Antibody Fv variants against a DUF7768 domain-containing protein

The target is a DUF7768 domain-containing protein: MGIDKFNHEGYSDLTTYEALTNIHREEMAADKKAAYLPLVYVCSPYAGDIETNVKNAKRYSRFAVDENAIPVTPHLLYPQFMDDGNASEREMAMHFNYVLLGKCTEVWVFGGVISRGMAREISVAKKRRMKIRWFTQDLKEVGEYD

The starting Fv, numbered sequentially along each chain: VH: QVQLQESGPGLVKPSETLSLTCTVSGFTSKSFIDHWVRQAPGKGLEWLGVIESNGYIEYNTPFTSRLTISVDTSKNQFSLKLSSVTAADTAVYYCARAHSKGNYHWGQGTLVTVSS VL: EIVLTQSPDFQSVTPKEKVTITCRASHSVYYSLHWYQQKPDQSPKLLIKHADELQSGIPSRFSGSGSGTDFTLTINSLEAEDAATYYCQQEESVPLTFGQGTKLEIK

The predicted pose of the binder on its target:
Amino acid sequence: MGIDKFNHEGYSDLTTYEALTNIHREEMAADKKAAYLPLVYVCSPYAGDIETNVKNAKRYSRFAVDENAIPVTPHLLYPQFMDDGNASEREMAMHFNYVLLGKCTEVWVFGGVISRGMAREISVAKKRRMKIRWFTQDLKEVGEYD
Amino acid sequence: QVQLQESGPGLVKPSETLSLTCTVSGFTSKSFIDHWVRQAPGKGLEWLGVIESNGYIEYNTPFTSRLTISVDTSKNQFSLKLSSVTAADTAVYYCARAHSKGNYHWGQGTLVTVSS
Amino acid sequence: EIVLTQSPDFQSVTPKEKVTITCRASHSVYYSLHWYQQKPDQSPKLLIKHADELQSGIPSRFSGSGSGTDFTLTINSLEAEDAATYYCQQEESVPLTFGQGTKLEIK
Repeated sequence: MGIDKFNHEGYSDLTTYEALTNIHREEMAADKKAAYLPLVYVCSPYAGDIETNVKNAKRYSRFAVDENAIPVTPHLLYPQFMDDGNASEREMAMHFNYVLLGKCTEVWVFGGVISRGMAREISVAKKRRMKIRWFTQDLKEVGEYD
Repeated sequence: QVQLQESGPGLVKPSETLSLTCTVSGFTSKSFIDHWVRQAPGKGLEWLGVIESNGYIEYNTPFTSRLTISVDTSKNQFSLKLSSVTAADTAVYYCARAHSKGNYHWGQGTLVTVSS
Repeated sequence: EIVLTQSPDFQSVTPKEKVTITCRASHSVYYSLHWYQQKPDQSPKLLIKHADELQSGIPSRFSGSGSGTDFTLTINSLEAEDAATYYCQQEESVPLTFGQGTKLEIK
């Protein structure tokens, strides 16, 4: 039998039982706090030099993982199975991006060069009052780009 | 102060190539979005195309076979070439540059007339 | 292609009155809708970006609102220098498109 109120051992152990129960509750709370990872939208270029932009987006997403965040990087995902050359599918993917952006708590902007697509995402993030963090291509945190 | 100035011939013969350059001064950011827009006399604004600092280029559909937009970052210039022009291409041509977070800066416009 | 339809095409307005111009998009442009002012023989001047972001140096009597397909430019107390043609423009989808324009004149 694990720890119980020890009714058959008498209540001289009640204070010990309460102390162990309190320690367990504190450990559970600490574990929950330590397990919290913010859901962050990775804002970086895609259009243009797609091959380079995808390589960079992977690097930025890995950085978010290393910084204890859950990266959401839709431009690494949807192009794998949606046709970027089809206007209807591009429109659908853009809608998906806006929905996913709205589910995140933070936006992390990478690279210093702000594309038109990134500017749209940053504008939405500001209107939603999301926390925005700004990084160089070399993964150094900076202030908001001009 | 950011300033943009269009330059190029004001008169172009039909079937020839319209060529314009936009010179940008007072702009220090490496993040920019460059547009060409035109306005036929008495008409509204028509977007021609974009070139972004990340290398992205897009042209308006009717112009994809005739239009080339390019940027020369060393001279802080961007350019438009429109081939096989007709009288329908007579317009005031504007260049514009935007910083992604900031203001759009427009040139004053240059009238290009296509006539024999 | 996203078609932007402005209303009205033309309006003659008394100074100090409130002016409302609408722009309706054929498809959602989310917040990627900008407003420009163009006076005769001048280049367009950006007033509002991303539906409601007033640009630096633009008088506070100008404001924008809306999202998706329905957008509004408001001039709360019209001044004489506001006589111009106003254009909405979407930047959500290429090709970028402009509304047909709304001409404001002073009575």

All structures and outcomes here are computed rather than measured, so read every effect on binding as a prediction.

The first trial, heavy S31K, is predicted to bind far worse than the starting design, which remains the incumbent. Heavy Ser31, in CDR-H1, rests against target Val113 and hydrogen-bonds to the backbone of Ile114. The lysine variant cannot be placed reliably on the target. A long side chain probably does not fit where a small hydroxyl approaches the backbone so closely.

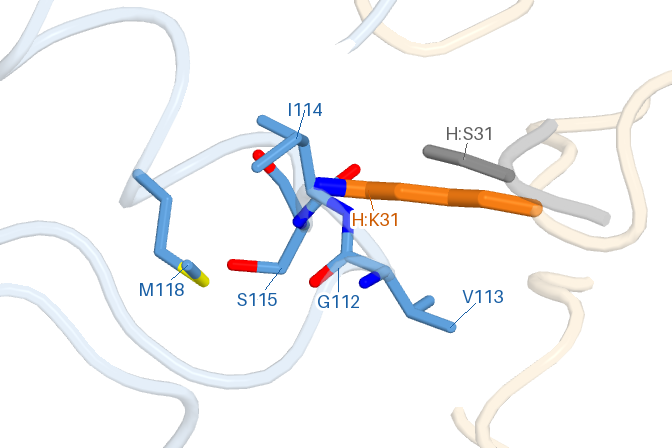
Heavy S31K overlaid on the earlier pose, old side chain gray and new orange, with target Gly112, Val113, Ile114, Ser115 and Met118 in blue. In every panel, a dashed line is a polar contact in that particular model; the text counts only contacts that most of the models share.

Modelling light E92N suggests about the same binding, so the incumbent stays. In CDR-L3, the glutamate touches target Met94, hydrogen-bonds to Tyr98 and forms a salt bridge with Arg120. The shorter, neutral asparagine only grazes all three, so these contacts may be worth less than they look.

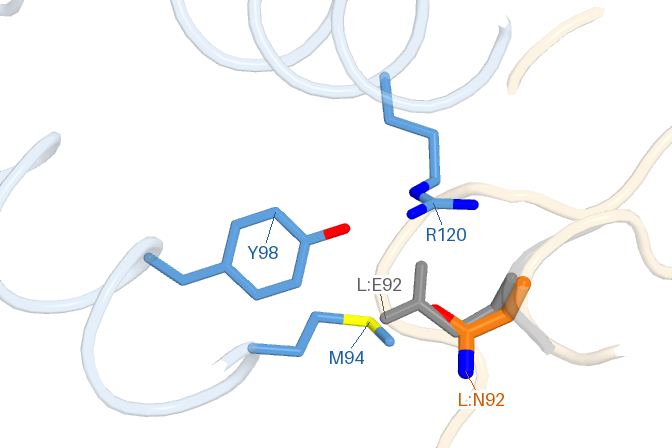
Light E92N with target Met94, Tyr98 and Arg120.

Consider light S32K, which is expected to weaken binding sharply and is dropped. This CDR-L1 serine lies against target Arg120, whereas the lysine variant yields no trustworthy binding geometry. Added bulk and a positive charge beside an arginine are both plausible causes.

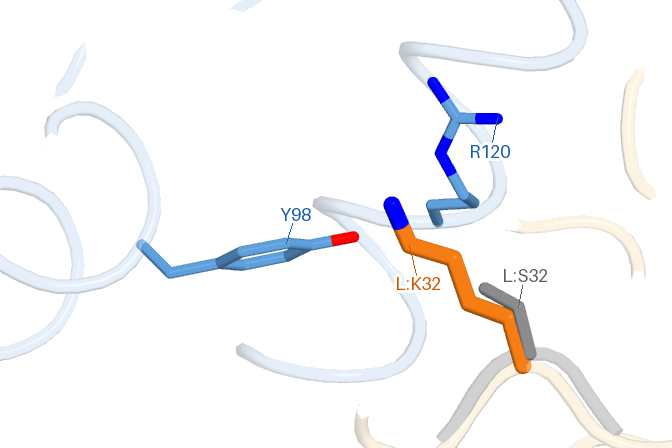
Light S32K overlaid on the earlier pose, with target Tyr98 and Arg120.

Against the incumbent, heavy S100E is predicted to leave binding roughly unchanged, and it is not kept. The CDR-H3 serine sits against target Ile114, which the glutamate hardly contacts. Light Ser32 also loses touch with target Arg120, at no evident net cost.

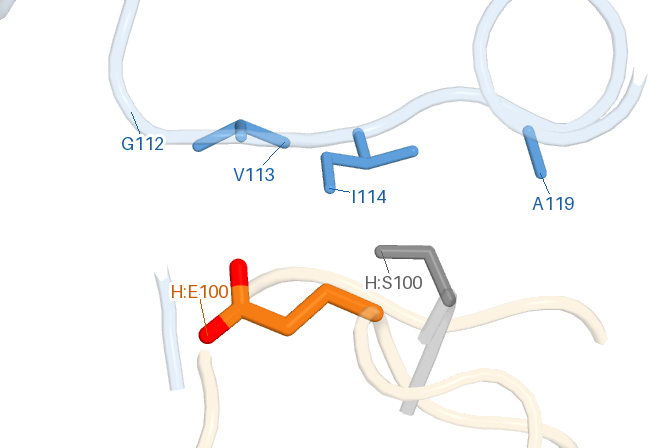
Heavy S100E with target Gly112, Val113, Ile114 and Ala119.

With heavy I33H in place, the modelled Fv outbinds the incumbent and replaces it. Both side chains lean on target Arg116 from CDR-H1, and the contact changes lie elsewhere. Heavy Ser31 gains packing with target Ile114, heavy Glu52 with target Arg116, and heavy Asn54 hydrogen-bonds to the backbone of target Ala47. Light Glu92 gives up its backbone hydrogen bond to target Arg120. A polar side chain may be a better neighbour for the charged Arg116 than isoleucine is.

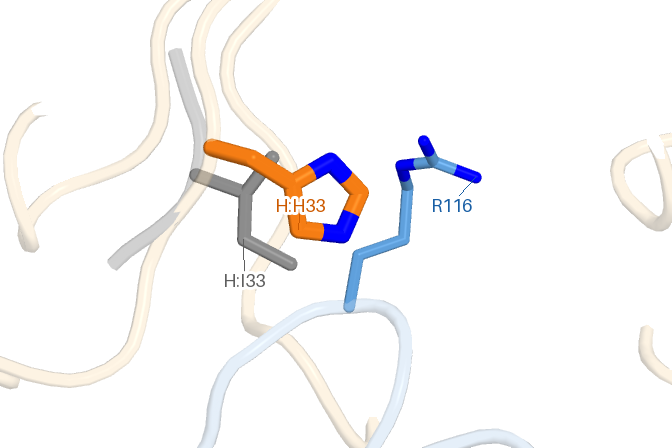
Heavy I33H with target Arg116.

Predicted binding goes down with light D52E, so the aspartate stays. It forms a salt bridge from CDR-L2 to target Lys127, which glutamate only brushes. Since the charge is the same, the extra methylene probably puts the carboxylate out of position. Heavy Lys101 also loses contact with target Glu144.

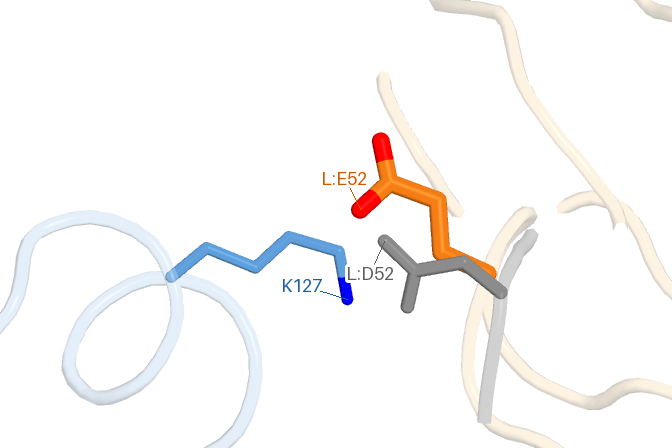
Light D52E with target Lys127.

Heavy S100D, compared with the incumbent, comes out worse in prediction and is set aside. In this background the serine both touches target Ile114 and hydrogen-bonds to its backbone. Aspartate keeps the touch but not the bond, and heavy His99 stops packing against target Asp146. Either loss could contribute.

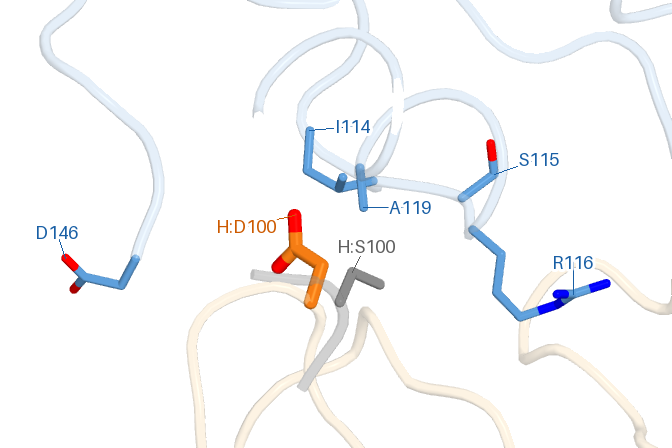
Heavy S100D with target Ile114, Ser115, Arg116, Ala119 and Asp146.

Modelling heavy H99N suggests better binding, and it joins I33H in the incumbent. The CDR-H3 histidine lies against target Asp146 and hydrogen-bonds to its backbone, while asparagine makes no lasting target contact. Heavy Asn54 and Ser100 also lose their hydrogen bonds to the target backbone, and heavy Lys101 leaves target Ile114. These are all losses, so the contacts do not explain the gain.

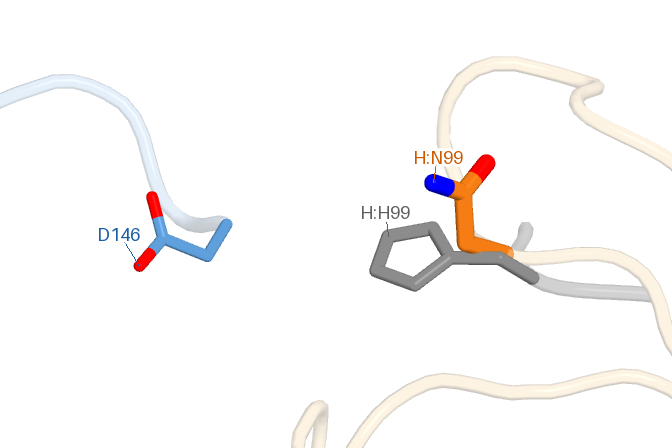
Heavy H99N with target Asp146.

Take heavy S100N, which is expected to worsen binding and is not retained. Asparagine touches target Ile114 just as serine does, but light Glu91 loses a salt bridge to target Arg116. Asparagine is neutral, so negative charge cannot be the only difficulty at this position.

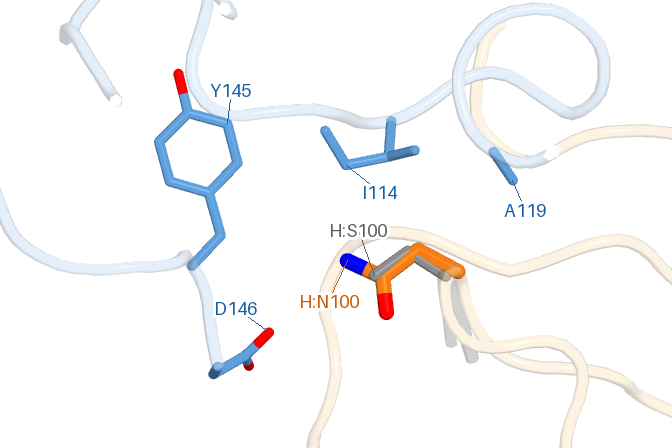
Heavy S100N with target Ile114, Ala119, Tyr145 and Asp146.

Against the incumbent that now carries H99N, heavy S100D is predicted to make a far poorer binder, so serine stays. Contact with target Ile114 persists and heavy Lys101 even gains one with target Asp146, which leaves the drop unexplained. Since glutamate is tolerated in the starting background, one guess is that this spot dislikes the shape of aspartate and asparagine, which branch nearer the backbone.

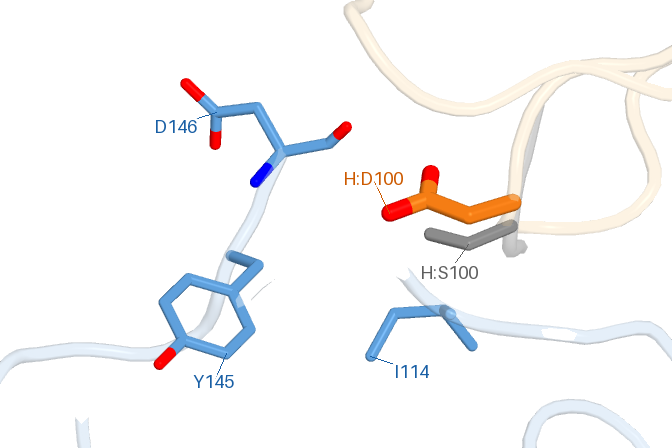
Heavy S100D with target Ile114, Tyr145 and Asp146.

With heavy Y56E in place, the Fv is predicted to outbind the incumbent, and the mutation is carried forward. The CDR-H2 tyrosine touches only target Ala47. Glutamate contacts both Ala47 and Gly48 of that target loop and hydrogen-bonds to the Gly48 backbone. A carboxylate is a good partner for an exposed backbone amide, which may outweigh the backbone hydrogen bond that light Glu91 loses to target Arg120.

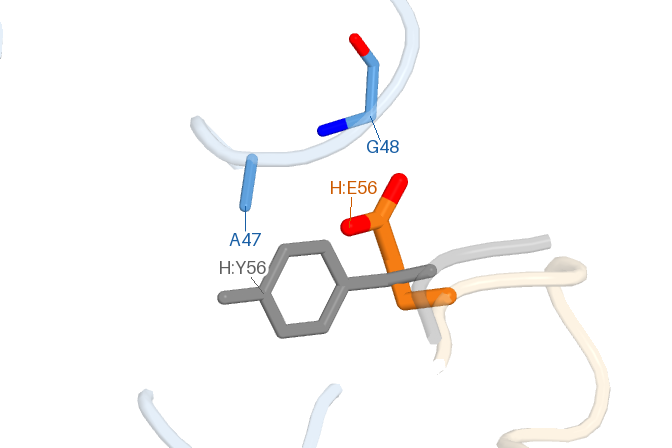
Heavy Y56E with target Ala47 and Gly48.

Computed binding stays about level with light E92Q, and the incumbent is unchanged. Glutamine preserves the hydrogen bond and packing with target Tyr98 but cannot form the salt bridge to Arg120. As with asparagine earlier, the charge here seems dispensable.

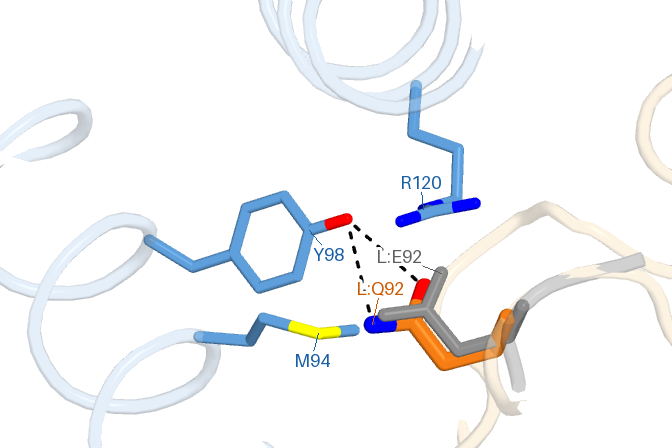
Light E92Q with target Met94, Tyr98 and Arg120.

Light Y31D, set beside the incumbent, gives far worse predicted binding and is discarded. The CDR-L1 tyrosine lies against target Lys127, and aspartate trades that for a salt bridge to the same lysine. Meanwhile heavy Lys101 loses its salt bridge to target Glu144, and light His50 its packing with target Ser123. Lys127 already has acidic partners in CDR-L2, so a ring covering its aliphatic stem may be worth more than another charge.

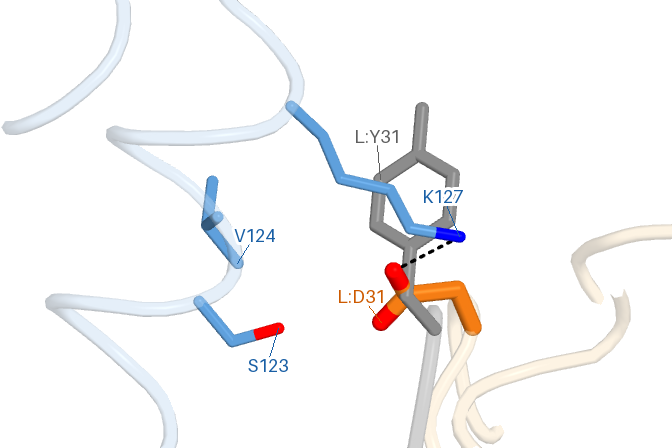
Light Y31D with target Ser123, Val124 and Lys127.

Modelling heavy H33T suggests little change in binding, so histidine remains. Threonine sits against target Arg116 as histidine does. The earlier gain over isoleucine therefore seems not to require a ring, and polarity is the likelier common factor.

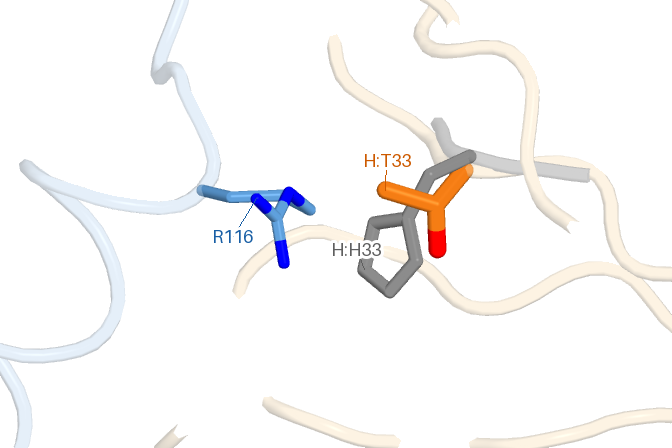
Heavy H33T with target Arg116.

Consider light D52Q, which is expected to weaken binding greatly and is left behind. The salt bridge to target Lys127 disappears, and glutamine finds no stable partner. Heavy Glu56 also loses packing with target Gly48, and light His50 with target Ser123. Together with D52E, this suggests that both charge and length matter here.

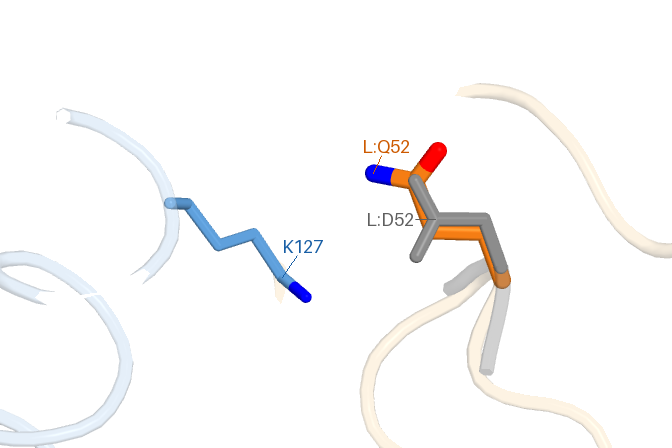
Light D52Q with target Lys127.

Against the incumbent, heavy S31L is predicted to give a much poorer binder and is not adopted. Leucine touches target Val113 but gives up the serine's packing and backbone hydrogen bond at target Ile114. Heavy Glu56 lets go of target Gly48, and heavy Lys101 loses its salt bridge to target Glu144. New light-chain contacts with target Val124 and Arg120 evidently do not compensate. Lysine and leucine both fare badly, which points to a need for small size, the hydroxyl, or both.

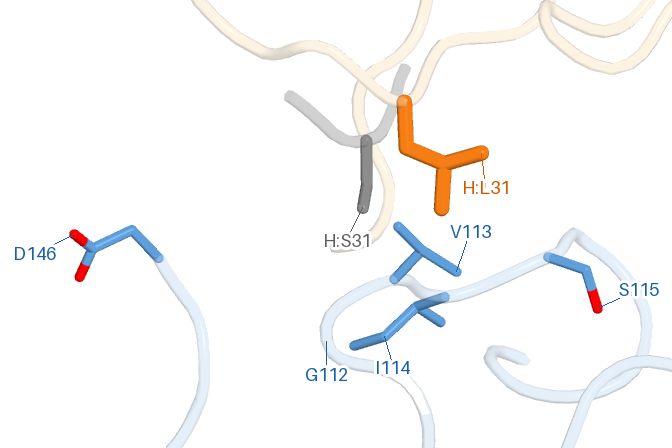
Heavy S31L with target Gly112, Val113, Ile114, Ser115 and Asp146.

With light Y31I in place, the modelled Fv falls far short of the incumbent, so tyrosine stays. Isoleucine touches target Ser123 and Val124 as well as Lys127, and light His50 and Glu91 gain hydrogen bonds to the target. However, heavy Glu56 loses packing with target Gly48, and heavy Lys101 its salt bridge to target Glu144. A branched side chain may seat the Fv differently from a flat ring, at the heavy chain's expense.

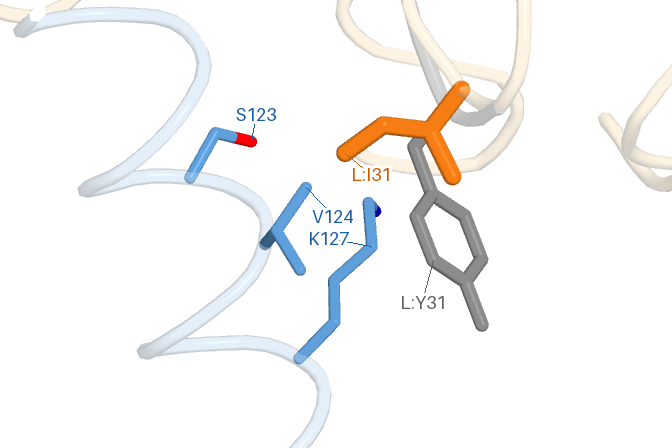
Light Y31I with target Ser123, Val124 and Lys127.

The best design overall carries heavy I33H, H99N and Y56E, and is predicted to bind far better than the start: VH: QVQLQESGPGLVKPSETLSLTCTVSGFTSKSFHDHWVRQAPGKGLEWLGVIESNGEIEYNTPFTSRLTISVDTSKNQFSLKLSSVTAADTAVYYCARANSKGNYHWGQGTLVTVSS VL: EIVLTQSPDFQSVTPKEKVTITCRASHSVYYSLHWYQQKPDQSPKLLIKHADELQSGIPSRFSGSGSGTDFTLTINSLEAEDAATYYCQQEESVPLTFGQGTKLEIK

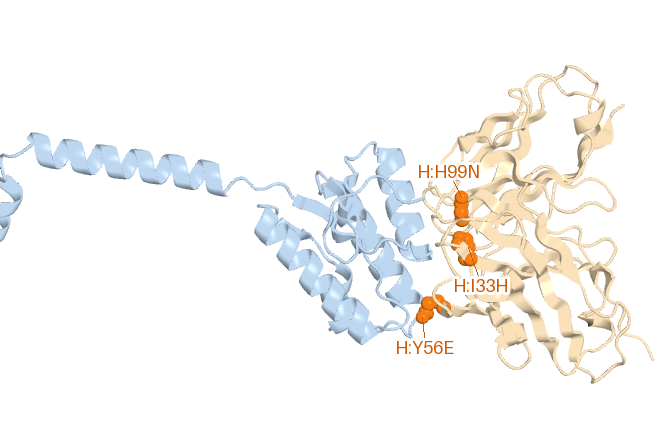
The final complex, target pale blue and binder pale orange, with the side chains that differ from the start as orange spheres.

On the light chain, the predictions favor surrounding target Lys127 with tyrosine at 31 and aspartate at 52, alongside the untested salt bridge from light Glu53. Light 92, facing target Tyr98 and Arg120, is forgiving and accepts glutamate, glutamine or asparagine.

On the heavy chain, they favor serines at 31 and 100 against target Ile114, a polar residue such as histidine or threonine at 33 beside target Arg116, and glutamate at 56 for the backbone of target Gly48. Asparagine is preferred to histidine at heavy 99, for no clear structural reason.

They argue against bulky residues at heavy 31, lysine at light 32, aspartate or asparagine at heavy 100, and a longer or neutral side chain at light 52. They also discourage giving up the ring at light 31, even for a new salt bridge or broader contact.